User: The target is a YlxR domain-containing protein from Propionibacteriaceae: MNPQRTCIGCRAVDDQTTLVRLVRQGVTVVDGTSPRLPGRGAYVHSHCLELAERRHAIRRAFGPGAELDPAARSVILRSGS
The starting binder is an antibody Fv: VH: DVQLKQSGPGLVQPSQSLSITCTVSGFSSTEYEDHWVRQSPGKGLEWLGVIYDDGNTDYNAAFISRLTISKDNSKSQVFFKMNSLQANDTGIYYCGRDVLNINKEYWGQGTSVTVSS VL: DIQMTQTTSSLSASLGDRVTISCRASQDIYKLVNWYQQKPDGTVKLLIYYANRLQSGVPSRFSGSGSGTDYSLTISNLEQEDIATYFCQQGKSSPYTFGGGTKLEIK
Where does it sit?

Model: Its heavy chain (HC) faces the target's Arg11 and a basic, largely helical patch of Arg54, Arg55, His56, Arg59 and Arg60. Its light chain (LC) mainly covers Cys10 to Val13, His45, His47 and Cys48. Numbering is sequential along each chain, and residues without HC or LC belong to the target. All structures and binding changes here are computed predictions, not measurements. Each mutant is compared with the template, the best design so far.

User: Characterise the effect of HC leucine 100 to isoleucine on binding.

Model: Predicted binding is unaltered. In CDR-H3, HC Leu100 rests against Arg55, whereas isoleucine only grazes Arg11, Arg55 and Arg60. That snug fit seems to matter little, and the template keeps leucine.

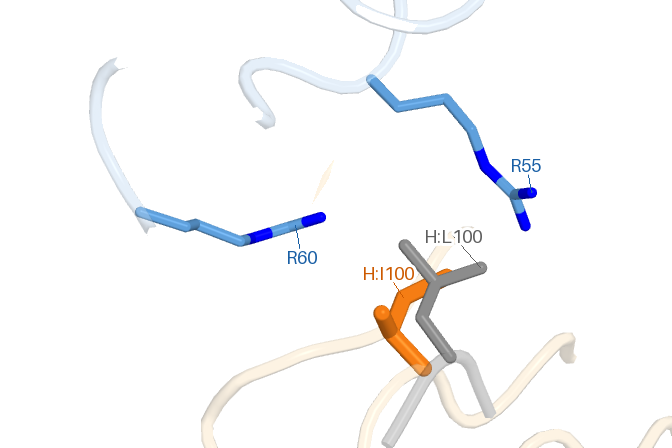
HC leucine 100 to isoleucine near Arg55 and Arg60, with the old side chain gray, the new one orange and target residues blue. Dashes in these pictures mark polar contacts in a single prediction; a bond that most other predictions lack is treated as absent in the text.

User: Would HC glutamate 31 to phenylalanine, with LC tyrosine 49 to glutamate, be a step backward?

Model: Yes, predicted binding worsens. In CDR-H1, HC Phe31 gives up glutamate's salt bridge to Arg60 but lies against Arg11 and Arg60. The framework residue LC Tyr49 touches Ala12, while its replacement finds no lasting partner, and nearby LC contacts with Ala12 and His47 go too. Either mutation could be responsible, and neither is kept.

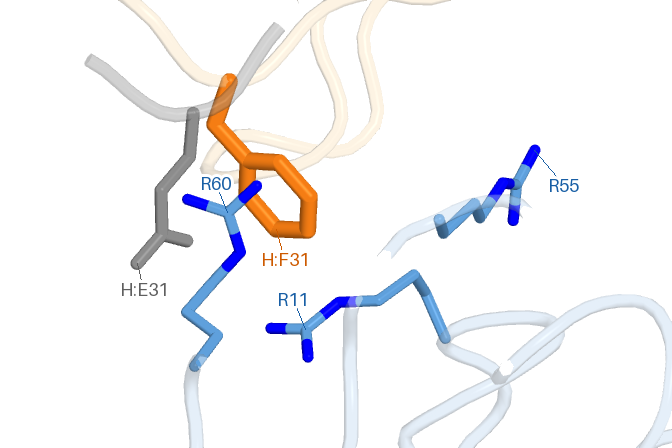
HC glutamate 31 to phenylalanine, with Arg11, Arg55 and Arg60.

User: Does HC leucine 100 to tyrosine render the binder less effective?

Model: No, it is equally effective in the model. The ring keeps leucine's contact with Arg55 and reaches Arg60, while HC Glu33 stops packing against Arg55. The position appears tolerant of shape, and leucine stays.

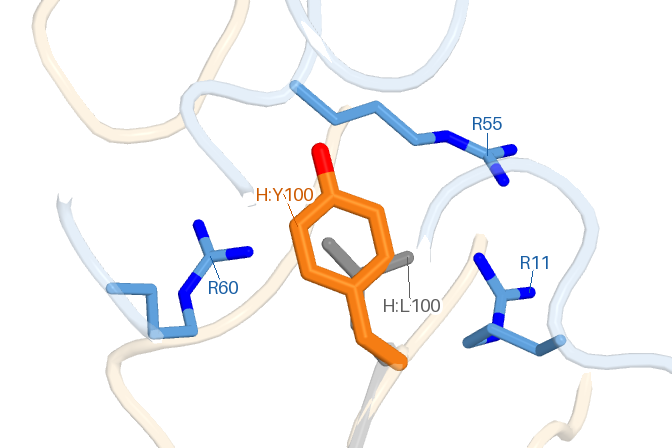
HC leucine 100 to tyrosine, with Arg11, Arg55 and Arg60.

User: Does LC leucine 32 to phenylalanine weaken the interaction?

Model: Yes, the predicted interaction weakens sharply. LC Leu32, in CDR-L1, sits against Cys48. The mutant has no reliable modelled placement, so its contacts cannot be read. A rigid ring may be too bulky here, and the mutation is dropped.

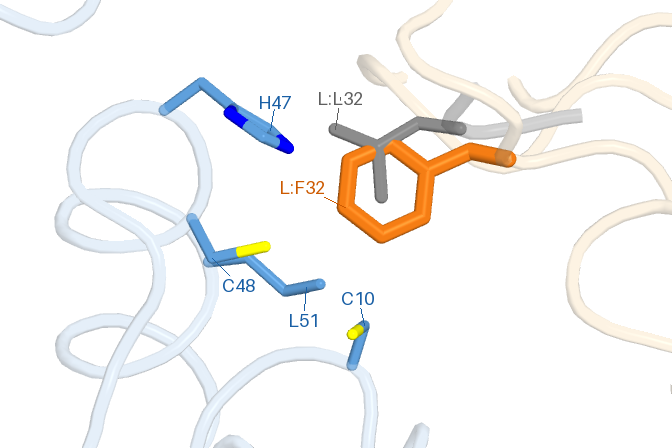
LC leucine 32 to phenylalanine, with Cys10, His47, Cys48 and Leu51.

User: What is the effect of HC aspartate 98 to threonine?

Model: Computed binding is about the same. HC Asp98, in CDR-H3, forms a salt bridge with Arg55, and the neutral threonine makes no stable contact. Elsewhere, HC Asn56 gains a hydrogen bond to His56. The bridge looks dispensable, though the template retains it.

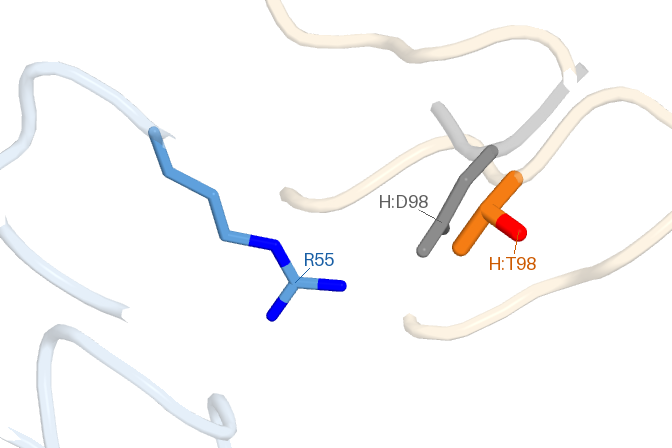
HC aspartate 98 to threonine, beside Arg55.

User: Would HC glutamate 33 to serine, with LC tyrosine 30 to glutamine, set the binder back?

Model: Yes, predicted binding worsens greatly. HC Glu33, in CDR-H1, pairs with Arg55, and LC Tyr30, in CDR-L1, lies against and hydrogen bonds to His47 and Ser81. With that charge and that ring gone, the model cannot place the binder with confidence. The blame cannot be divided, and both mutations are discarded.

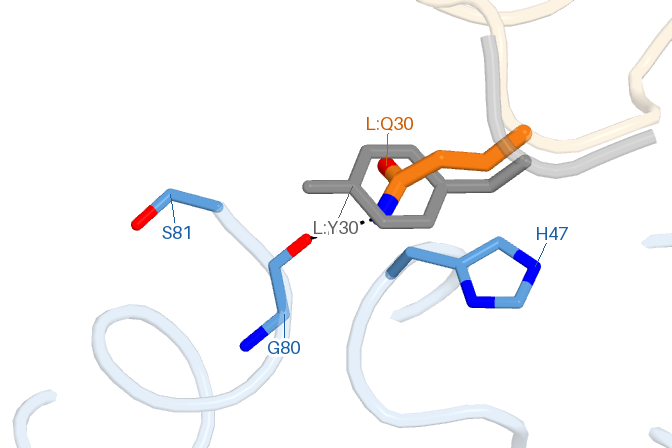
LC tyrosine 30 to glutamine, with His47, Gly80 and Ser81.

User: Does LC tyrosine 50 to glycine make the binder less effective?

Model: Yes, far less effective by prediction. In CDR-L2, LC Tyr50 covers Cys10, Ala12 and His45 and hydrogen bonds to His45 and His47. Glycine holds none of these, and LC Arg53 loses its bond to the Val13 backbone. Tyrosine, offering both a broad ring and a polar tip, probably anchors this region, and it stays.

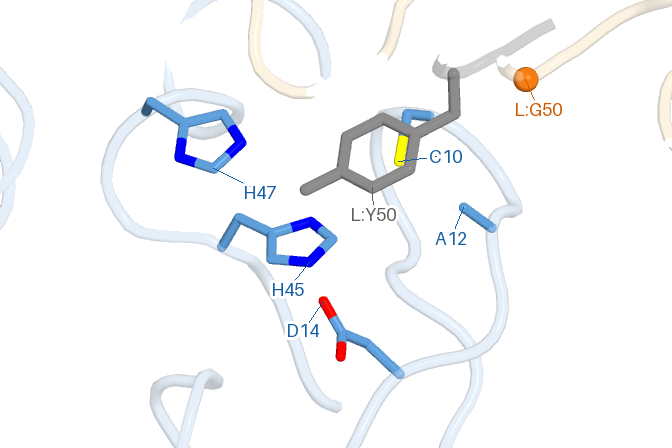
LC tyrosine 50 to glycine, with Cys10, Ala12, Asp14, His45 and His47.

User: Does HC glutamate 31 to phenylalanine, with HC aspartate 54 to glutamate, weaken the interaction?

Model: No, the modelled interaction tightens. HC Phe31 again trades the Arg60 salt bridge for packing against Arg11 and Arg60. In CDR-H2, the longer HC Glu54 keeps the bridge to Arg59 and leans on His56 instead of hydrogen bonding to it. HC Tyr52 and HC Asn56 gain hydrogen bonds to Arg54. Neither mutation earns the credit alone, but phenylalanine is evidently acceptable in this pairing. This mutant becomes the template.

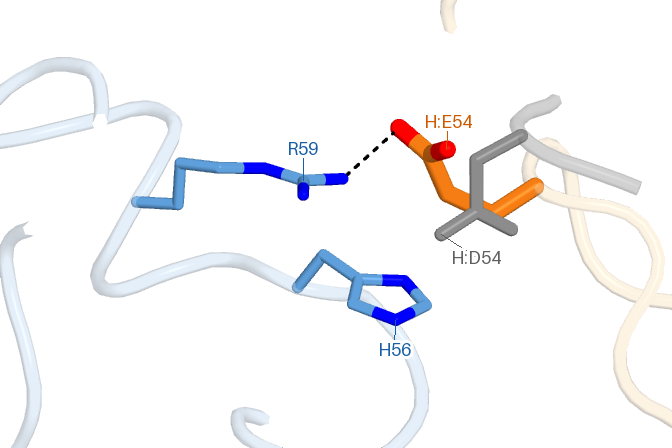
HC aspartate 54 to glutamate, with His56 and Arg59.

User: Characterise the effect of HC tyrosine 52 to aspartate.

Model: Predicted binding improves. This CDR-H2 tyrosine lies against Arg54 and Arg55 and hydrogen bonds to Arg54, whereas aspartate forms a salt bridge with Arg60. HC Glu33 also gains a bridge to Arg54, and HC Glu54 shifts its packing from His56 to Arg60. A small acid seems to suit the clustered arginines better than a ring, and it joins the template.

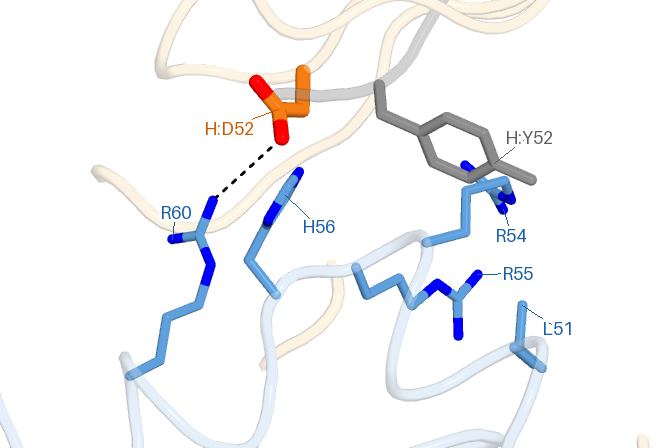
HC tyrosine 52 to aspartate, with Leu51, Arg54, Arg55, His56 and Arg60.

User: Would HC threonine 30 to glutamine, with HC asparagine 103 to tryptophan, be a step backward?

Model: Yes, a large one in the model. In CDR-H1, HC Thr30 has no regular partner, and glutamine merely brushes Arg60. In CDR-H3, tryptophan preserves asparagine's packing and backbone hydrogen bond with Arg11 and adds Thr6. LC Leu32 leaves His47 and LC Tyr49 leaves Ala12, but the contacts do not explain so large a drop. Neither mutation is kept.

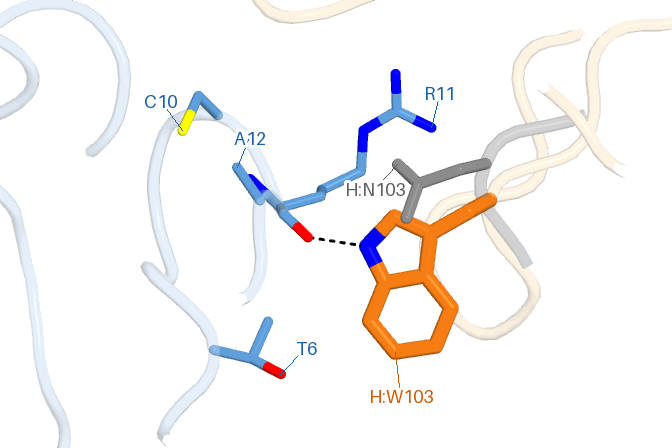
HC asparagine 103 to tryptophan, with Thr6, Cys10, Arg11 and Ala12.

User: Does HC glutamate 54 to glycine, with LC tyrosine 30 to glycine, render the binder less effective?

Model: Yes, it is predicted to be much less effective. HC Gly54 forfeits glutamate's salt bridges to Arg59 and Arg60, and HC Asn56 loses its hydrogen bond to His56. LC Gly30 gives up the ring's contacts with His47, Gly80 and Ser81, making just a backbone hydrogen bond to His47. This mutant cannot separate the two losses, and the template stands.

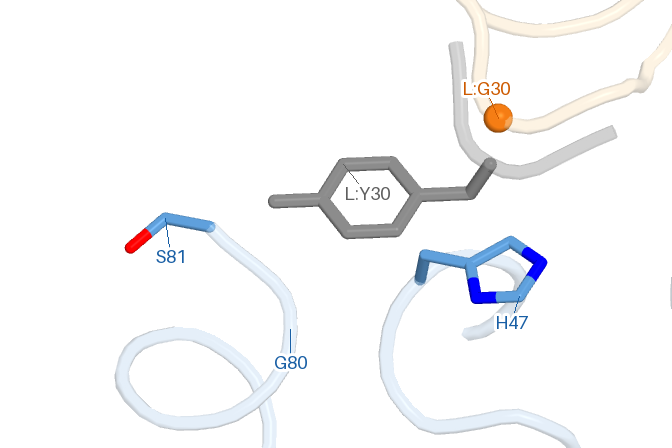
LC tyrosine 30 to glycine in the double mutant, with His47, Gly80 and Ser81.

User: Does HC phenylalanine 31 to tyrosine weaken the interaction?

Model: No, the computed interaction is essentially unaffected. Tyrosine still lies against Arg60, though no longer against Arg11. Either ring seems to serve, with nothing gained from the hydroxyl, so phenylalanine remains.

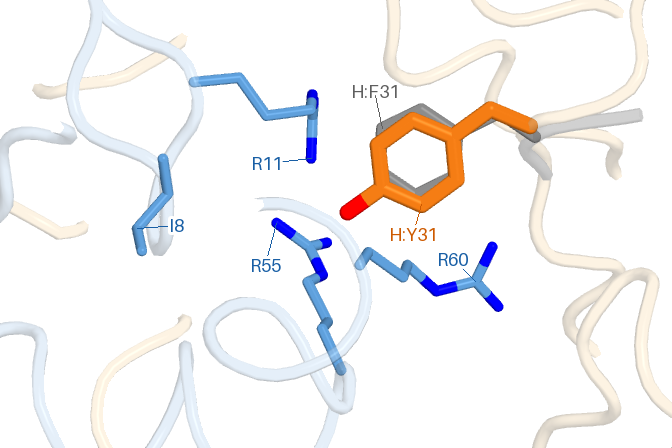
HC phenylalanine 31 to tyrosine, with Ile8, Arg11, Arg55 and Arg60.

User: Describe the effect of HC aspartate 98 to tyrosine.

Model: Predicted binding holds level. The Arg55 salt bridge gives way to glancing contact with Cys10, Arg11 and Arg55. As with threonine, the charge appears optional, perhaps because HC Glu33 already pairs with Arg55. Aspartate stays.

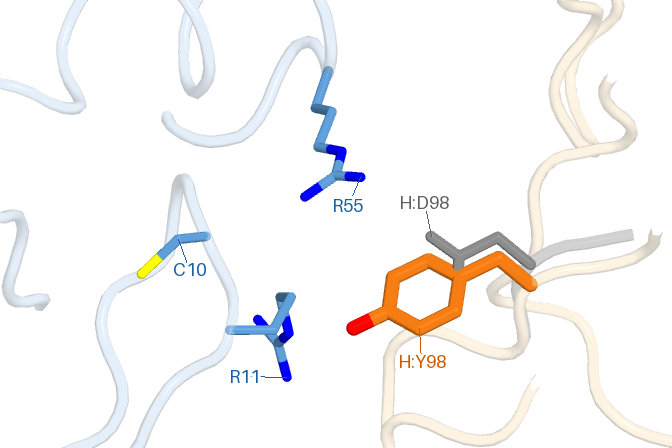
HC aspartate 98 to tyrosine, with Cys10, Arg11 and Arg55.

User: Would HC valine 50 to leucine be a step backward?

Model: No, the prediction is more like standing still. Both side chains only skim Arg54 from CDR-H2. HC Asp58 gains a salt bridge to Arg54 while LC Tyr49 loses Ala12, changes that may offset each other. The template keeps valine.

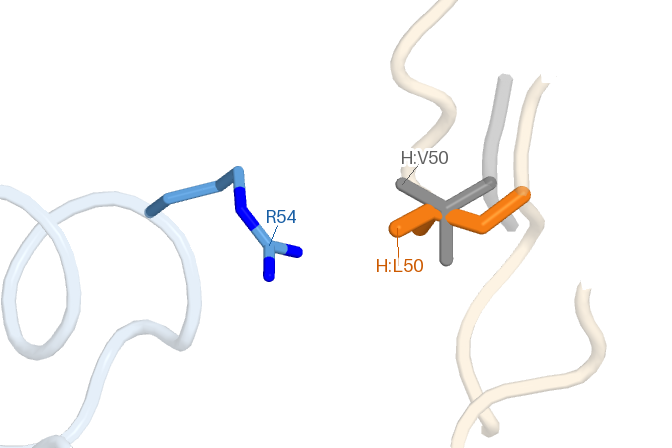
HC valine 50 to leucine, beside Arg54.

User: Does HC aspartate 52 to phenylalanine leave the binder less effective?

Model: Yes, less effective in the model. The ring lies against Arg54 and Arg55, as tyrosine does, but the salt bridge to Arg60 disappears, along with the one from HC Glu33 to Arg54. Both aromatics trail aspartate, suggesting that charge pairing is worth more here than packing. Aspartate is retained.

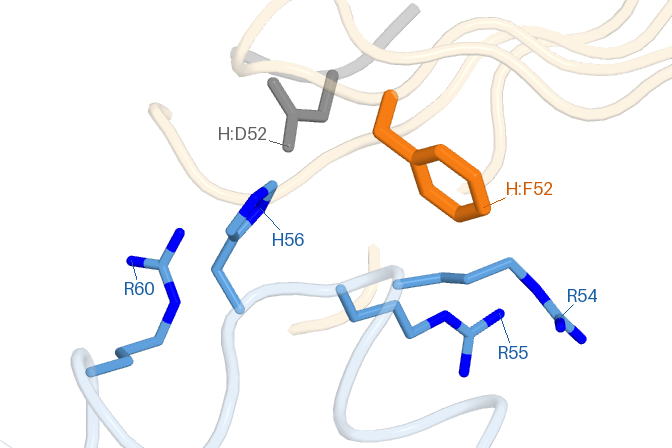
HC aspartate 52 to phenylalanine, with Arg54, Arg55, His56 and Arg60.

User: Does LC tyrosine 30 to glycine, by itself, weaken the interaction?

Model: No, the predicted interaction is essentially unchanged. The ring's contacts with His47, Gly80 and Ser81 vanish, but the glycine backbone hydrogen bonds to His47, and LC Lys92 gains a bond to that residue's backbone. This points to losing HC Glu54 as the main cost in the double glycine mutant. More tentatively, it implicates HC Glu33 in the serine and glutamine mutant. The template keeps tyrosine.

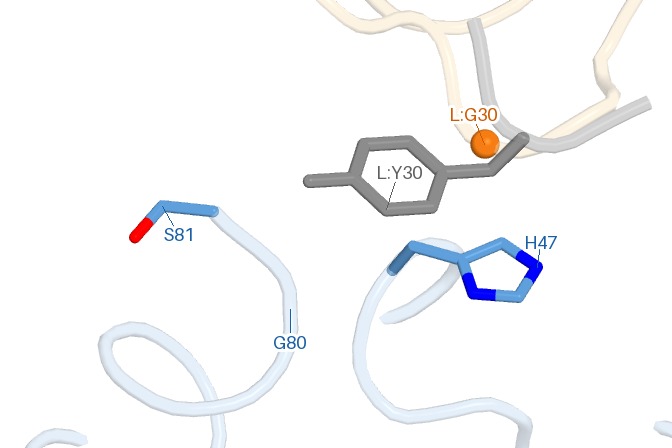
LC tyrosine 30 to glycine alone, with His47, Gly80 and Ser81.

User: Characterise the effect of LC glycine 91 to methionine.

Model: Predicted binding improves. In CDR-L3, glycine just grazes Leu51, and methionine lightly touches both Leu51 and Arg55. Its flexible, nonpolar side chain may fill spare room, but such faint contacts do not really explain the gain. This mutant becomes the template.

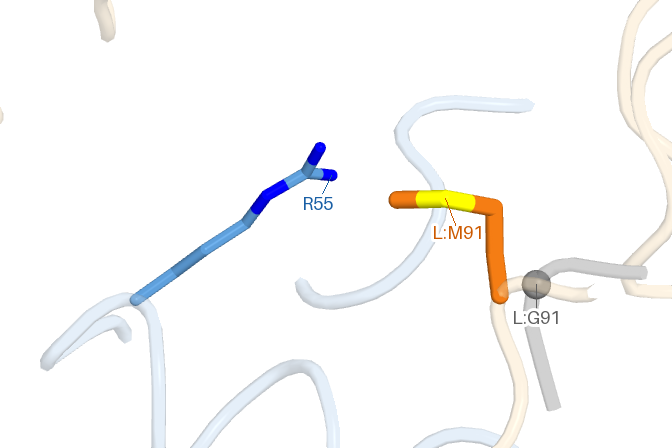
LC glycine 91 to methionine, beside Arg55.

User: Which design is best overall?

Model: This latest template: VH: DVQLKQSGPGLVQPSQSLSITCTVSGFSSTFYEDHWVRQSPGKGLEWLGVIDDEGNTDYNAAFISRLTISKDNSKSQVFFKMNSLQANDTGIYYCGRDVLNINKEYWGQGTSVTVSS VL: DIQMTQTTSSLSASLGDRVTISCRASQDIYKLVNWYQQKPDGTVKLLIYYANRLQSGVPSRFSGSGSGTDYSLTISNLEQEDIATYFCQQMKSSPYTFGGGTKLEIK
It carries HC glutamate 31 to phenylalanine, HC tyrosine 52 to aspartate, HC aspartate 54 to glutamate and LC glycine 91 to methionine. Its interface is modelled with confidence, and its predicted binding is far better than the starting binder's.

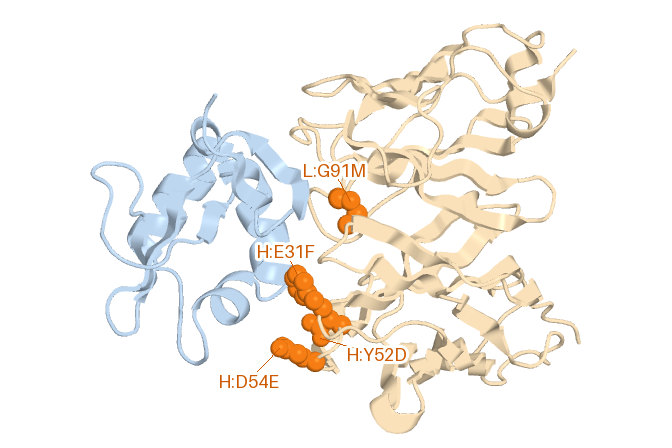
The whole final complex, with the target pale blue, the binder pale orange and side chains that differ from the start as orange spheres.

User: What does this target want from a binder?

Model: The predictions favour acids facing its arginine patch: HC Asp52 at Arg60, HC Glu54 at Arg59 and Arg60, and probably HC Glu33 at Arg54 and Arg55. Not every salt bridge counts, since HC Asp98 is replaceable and HC position 31 accepts an aromatic ring against Arg60.

On the LC, they favour Tyr50 for packing and hydrogen bonding around His45 and His47, the modestly sized Leu32 against Cys48, and methionine over glycine at position 91. HC positions 50 and 100 tolerate the swaps tried, and LC position 30 can do without its ring.

They argue against aromatics at HC position 52, phenylalanine at LC position 32, and glycine at LC position 50 or, most likely, HC position 54. LC Glu49, HC Ser33, LC Gln30, HC Gln30 and HC Trp103 also call for caution, though each appears only in a double mutant predicted to bind worse.